The target was a DUF4144 family protein from an unclassified Pseudoalteromonas, or possibly one domain of it.

Target sequence: MAKKPYPRLLVLDQSIEFIDSEETFNDSLHGLDEATKRDTFYILEDGQCFDLAGNKVTTLGMAELTALVQQQLIAEGQCCVSKLQLQDVSQAFSLLSEWA

Starting antibody Fv, with VH and VL each numbered sequentially: VH: EVQLVESGAEVKKPGASVKVSCKASGYTYRVDIIHWVRQAPGQRLEWMGWIIVNIGDTKYSQKFQDRVTITRDTSASTAYMELSSLRSEDTAIYYCARNGSARTPSGKRPRGVMFAYWGQGTLVTVSS VL: QSALTQPASVSGSPGQSITISCTGTSSNIGYSNYVSWFQQHPGKAPKLMLYDVSKRPSGVSSRFSGSKSGNTASLTISGLQAEDEADYYCSSDTGDGLMVFGGGTKLTVL

Predicted structure:
């Protein structure tokens, strides 16, 4: 089976965002400079990571993914996640989606 | 319209267990957290624990951690609190409370709001 | 186990302002910006009046305001009205993900 291109998690400037469509993905990347684009990558549901050119890059460890998710949710005013430890990538998708 | 509807009043004997349900409706926030808080007659509010409905993760008050279990059924949009080894001191109203969200000045992403919505409360009476 | 300390009761006359204190420790009030305040009328569930120390949910009167200094949070109600007579509770999180409530304050409007 071909891999689903969405949903994905976009990692941009130390933030992480749930993206459910190509339109939303392109909107999130609009106006970025080249240095920022080089450091930007996305994560598929199976945990594989890709740069914006579509090249496979090193996958994140759970500690790094947990830190990104915690930081995002704390910035959104959610207090109860400071001791969260993600067990897998699917939990990141669940916590960052608008509706599961 | 966010609503939390709890199960009906219970009368229990010492040593029994009780399981209270909290059916939630409506959108709140993408990290869906439900708390359980009890209030004995004439007494203060006591926090018992929370569950992150999205992933099933829980946290319990040290006072209750040996006797309380919080679970959820995402298909039914329902959280449960089970308290075991009941004593007369457990006679109380048991509330569920749900985090919500509010718009930010930037307008782009809503902000979490702790304890935004409350159920009507479930009276549990423990008598011998 | 630990409760935040509130006065047992406060009173005021219609039109006056009153302040209810909520004192904790550096591990809760002093640590956290997630301080909430609740109003509870007899026989009813608590209602959220303030969150994040000082923010009002939609539909809550601007007569309700909040602040925090050190380990003490404060709820101020200006222009007291008879309907403000109720029990008031504060809450805070801790760094361990636990929540704690204050002992409650009965507000009487005379």

All structures and binding effects described here were predicted by computation, and none was measured.

The first round, VH I33->Y + VH P110->H + VL M99->F, greatly reduced predicted binding. VH I33 had rested against target Q78 and C80, while VH P110 grazed target E76 and VL M99 grazed target C79 and C80. All three replacements were bulkier rings that may have crowded this loop, but the variant had no reliable pose in which to check.

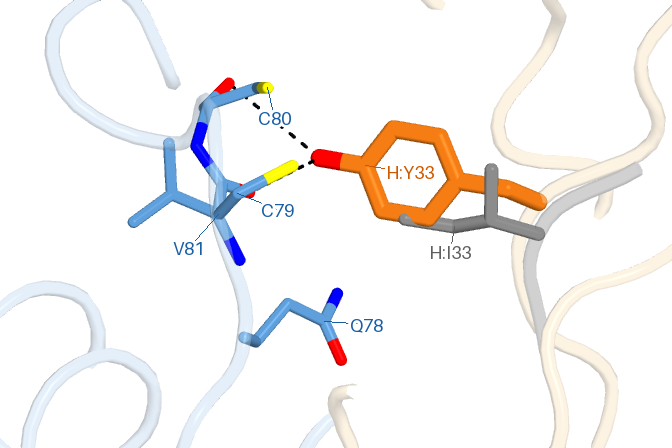
VH I33->Y beside target Q78, C79, C80 and V81, with the old side chain in gray, the new in orange and the target in blue. Only one of the repeated predictions is pictured each time, with dashes for its possible hydrogen bonds; the discussion ignores those that don't recur across predictions.

VH R111->H + VL Y34->T was expected to reduce affinity sharply. VH R111 had hydrogen-bonded to the backbone of target A75 and lain along E76 and G77, and VL Y34 had covered target G77 and C79. The complex could not be modelled with confidence; plausibly, the shorter side chains no longer reached the loop.

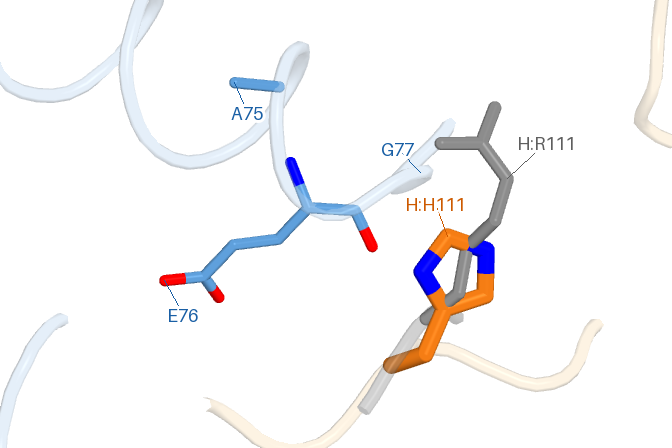
VH R111->H with target A75, E76 and G77.

With VH Y27->I + VH I52->Y + VH R111->K, predicted binding again fell steeply, and no dependable pose emerged. Isoleucine could not reproduce the hydrogen bond from VH Y27 to target E98, and tyrosine added bulk where VH I52 had skimmed target V81 and L95. Lysine kept the charge of VH R111 but lacked its flat guanidinium group, which may have mattered near target A75.

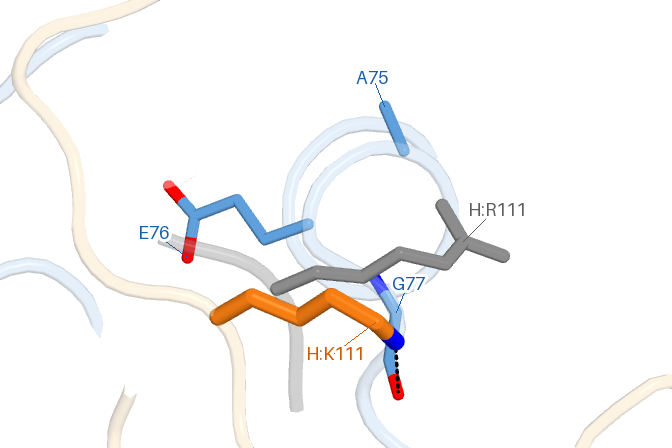
VH R111->K with target A75, E76 and G77.

A large loss of predicted binding followed VH N99->I + VH R111->G + VH G112->D. The mutations removed the side chains that hydrogen-bonded to target Q78 and A75, and put an acid at VH 112, whose backbone had bonded to that of target E76. Lost bonds and charge repulsion were both possible causes, although the pose was too uncertain to tell.

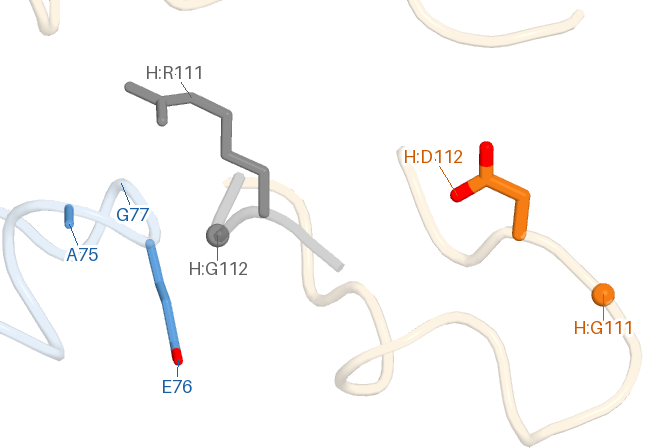
VH R111->G + VH G112->D, laid onto the earlier design's pose, with target A75, E76 and G77.

VH M114->Q + VL G95->L improved predicted binding and became the running best. Glutamine kept the methionine's contact with target C79 and added a hydrogen bond to the backbone of G77, suggesting that an amide suited the loop's exposed backbone. VL L95, like the glycine, only brushed target S82 and K83. Elsewhere, VL Y34 gained contact with target Q78 and VL M99 with C80, while VH I33 left C80 and VH N99 lost its bond to Q78.

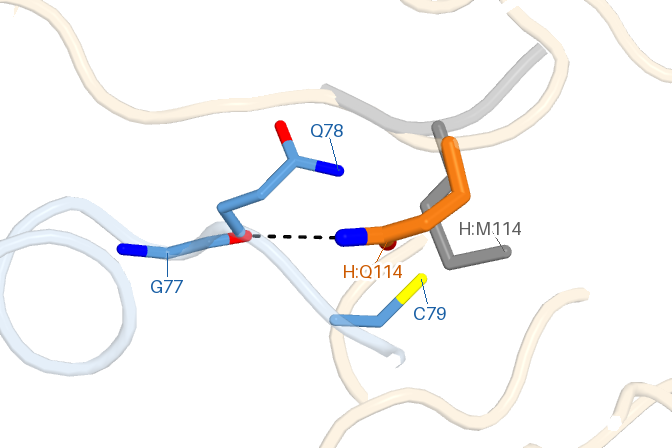
VH M114->Q with target G77, Q78 and C79.

After VH N54->R + VL D93->P + VL L95->P, predicted binding was essentially unchanged, and the running best stood. VH R54 kept a bond to the backbone of target S94 and reached S97 and A100, but gave up the asparagine's contact with L95. The VL prolines tightened faint contacts, P93 against target C79 and P95 through a backbone bond to S82. Losses elsewhere, including VH V31 against target L95, may have offset these gains.

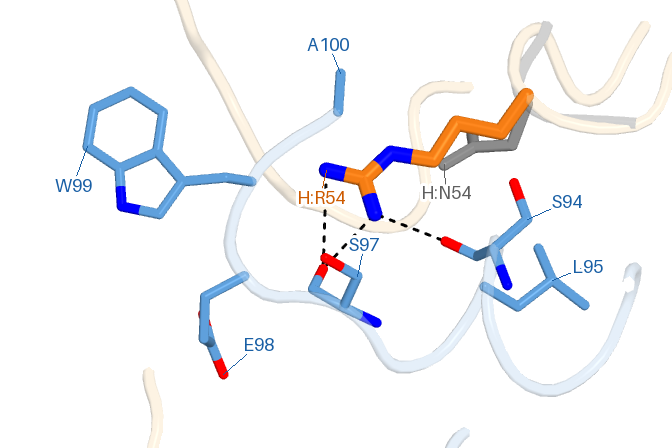
VH N54->R with target S94, L95, S97, E98, W99 and A100.

VH Y29->W + VH G112->E was expected to reduce affinity. VH Y29 had hydrogen-bonded to target E76, whereas tryptophan found no lasting contact. VH E112 exchanged the glycine's backbone bond to target E76 for contacts along C79 to S82. The binder had adopted a different pose, so these contacts reflected a rearranged interface.

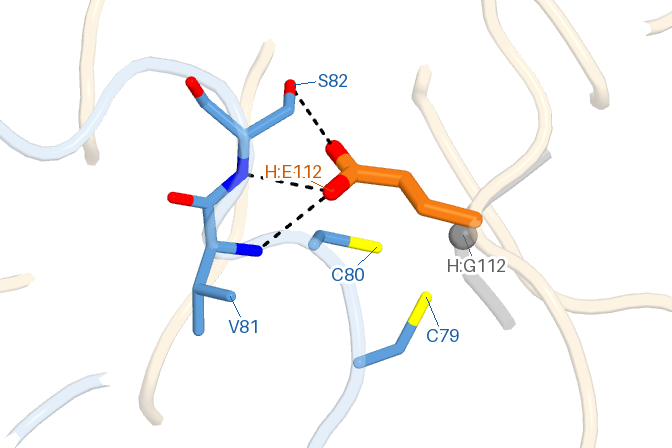
VH G112->E with target C79, C80, V81 and S82, the old binder laid onto the new pose.

Predicted binding improved with VL Y34->F + VL L95->S, and both mutations entered the running best. Phenylalanine lost the hydroxyl that had bonded to the backbone of target I74, but lay against I74 and stayed over G77, Q78 and C79, so the ring appeared sufficient. VL S95 replaced a glancing contact with a backbone bond to target S82. VH N99 also regained its bond to target Q78, although VH R109 lost its salt bridge to E76.

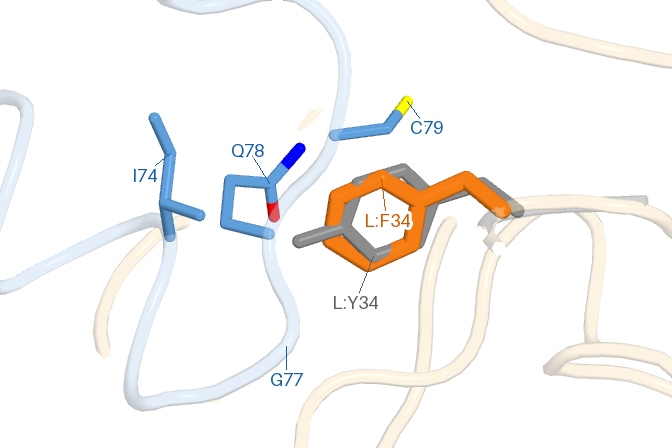
VL Y34->F with target I74, G77, Q78 and C79.

VH Y29->E + VH I34->V + VH F115->G was expected to enhance affinity greatly and was carried forward. Direct contacts did not explain this: VH E29 gave up the tyrosine's bonds to target E76, and the other two positions had no stable target contact before or after. The smaller side chains may have let the binding loops resettle, since VH H35 now met target C80 and VH W50 bonded to its backbone. VH R30 meanwhile left target L96 and regained contact with E98.

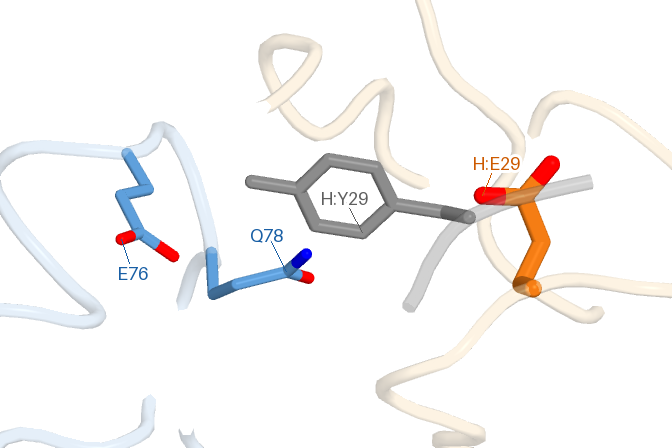
VH Y29->E with target E76 and Q78.

VH R30->Y + VL Y31->S reduced predicted binding. VH R30 had formed a salt bridge with target E76, bonded to the backbone of S97 and lain along E98, W99 and A100; the uncharged tyrosine retained only E98. VL S31, probably too short, lost the hydrogen bond to target S82. The contacts of VH H35 and the backbone bond from VH W50 at target C80 also disappeared.

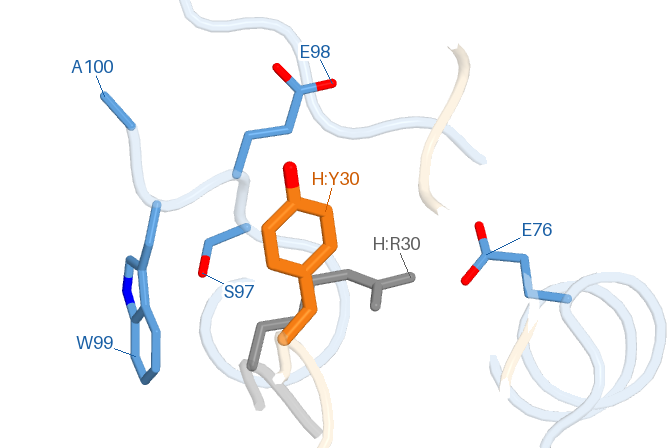
VH R30->Y with target E76, S97, E98, W99 and A100.

For VH H35->L + VH G112->P, predicted binding dropped severely and no trustworthy pose was found. Leucine replaced the ring that had met target C80. Proline, being rigid and lacking an amide hydrogen, may have disrupted the backbone bond between VH G112 and target E76.

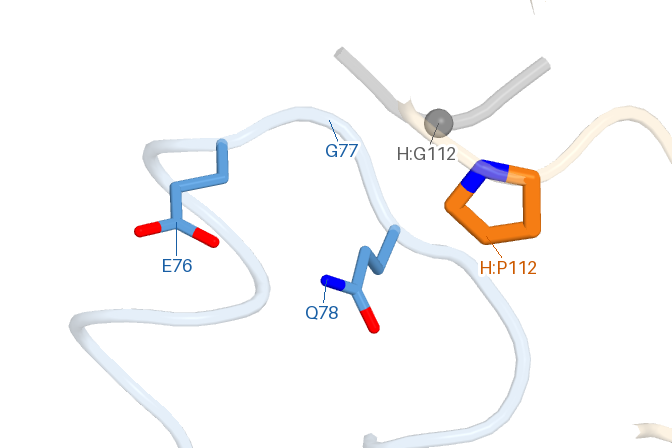
VH G112->P with target E76, G77 and Q78.

VH H35->W + VH D57->I + VH R111->E was expected to reduce affinity substantially. VH W35 lost target C80 and only grazed C79. VH I57 touched target L84 but could not replace the aspartate's hydrogen bond to the Q85 backbone. VH E111 lost the bond to target A75 and sat near E76, a like charge. VH I55 and K59 also lost their bonds to target Q91 and K83, suggesting wider loosening.

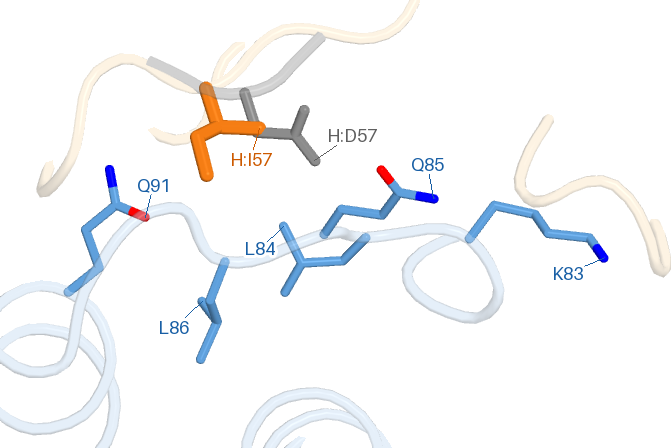
VH D57->I with target K83, L84, Q85, L86 and Q91.

Predicted binding was greatly reduced by VH R30->Y + VH R109->H. Both arginines had formed salt bridges with target E76, and they had bonded to the backbones of S97 and L96, respectively. VH Y30 merely leaned against target W99, and VH H109 against E76 and E98. Stripping positive charge from this acidic patch was the likeliest cause.

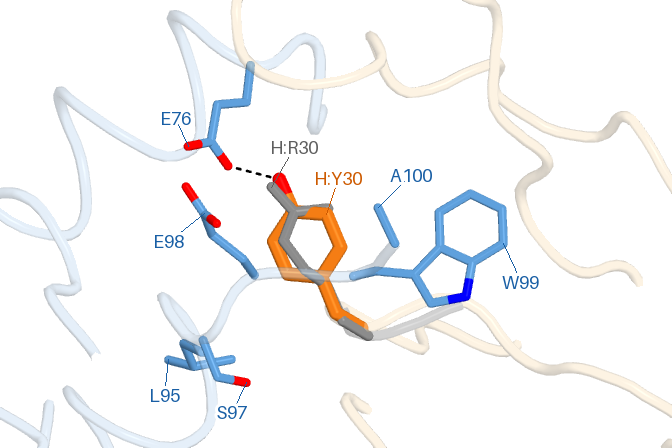
VH R30->Y with target E76, L95, S97, E98, W99 and A100.

VH I55->K + VL L98->V produced a steep fall in predicted binding, without a credible pose. VH I55 had nestled against target Q91 and L95 and bonded to Q91 through its backbone, whereas VL L98 had scarcely met target C80. A charged lysine probably suited this partly hydrophobic helical surface poorly, though its effect was not isolated.

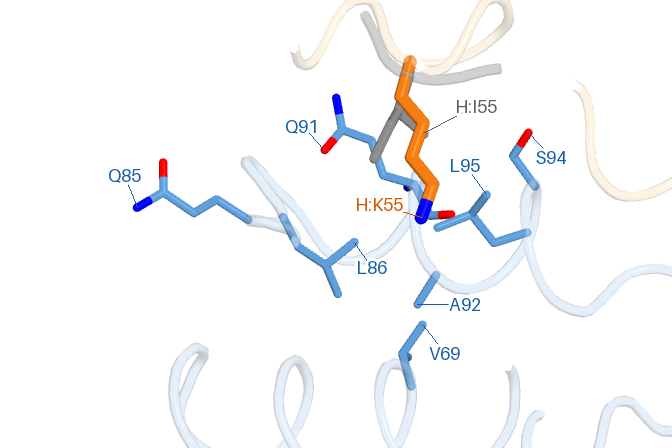
VH I55->K, laid onto the earlier design's pose, with target Q85, L86, Q91, S94 and L95.

VH R30->Y + VH V113->K was likewise expected to weaken affinity markedly, and its pose remained unresolved. Tyrosine again removed the charge that paired with target E76, while lysine lengthened a side chain that had only skirted target G77. A positive charge at VH 113 did not appear to substitute for that at VH 30.

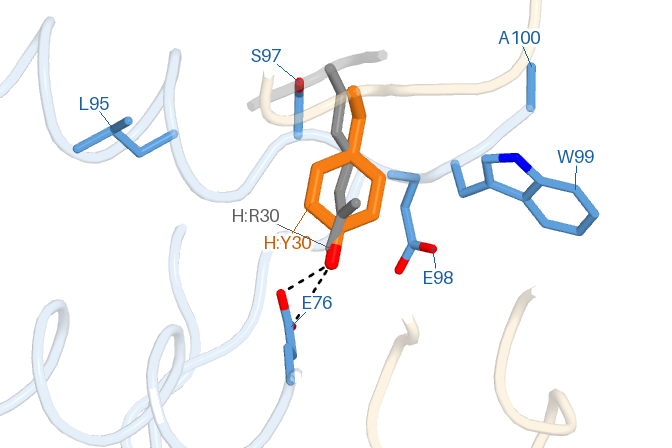
VH R30->Y with target E76, L95, S97, E98, W99 and A100.

The best design overall came from the ninth round and carried VH Y29->E + VH I34->V + VH M114->Q + VH F115->G + VL Y34->F + VL G95->S. Its modelled interface was confident, and its predicted binding far exceeded that of the start.

Final sequence: VH: EVQLVESGAEVKKPGASVKVSCKASGYTERVDIVHWVRQAPGQRLEWMGWIIVNIGDTKYSQKFQDRVTITRDTSASTAYMELSSLRSEDTAIYYCARNGSARTPSGKRPRGVQGAYWGQGTLVTVSS VL: QSALTQPASVSGSPGQSITISCTGTSSNIGYSNFVSWFQQHPGKAPKLMLYDVSKRPSGVSSRFSGSKSGNTASLTISGLQAEDEADYYCSSDTSDGLMVFGGGTKLTVL

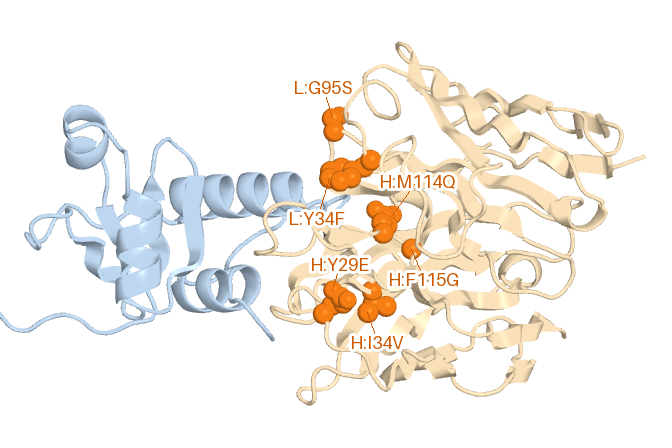
The final complex, with the target in pale blue, the binder in pale orange and the side chains that differ from the start as orange spheres.

The predictions favored a binder that met target E76 with arginines at VH 30 and 109, and bonded to the neighboring backbone through VH R111 and G112. Along target I74 to C80, they favored an aromatic ring at VL 34, amides at VH 99 and 114, and VH H35 and W50 around C80. Hydrophobic VH V31 and I55 covered target L95, while polar VL Y31, VH K59 and VH D57 bonded to target S82, K83 and Q85, respectively. Smaller side chains at VH 29, 34 and 115 were favored as a group, without steady target contact.

The changes to avoid, by the same predictions, were replacing the arginines at VH 30, 109 or 111, substituting VH G112 or H35, charging VH 55, and crowding the target's C80 loop. Because every round combined mutations, these preferences remained inferences, best supported at VH 30, 111 and 112, where predicted binding fell in every variant that altered them.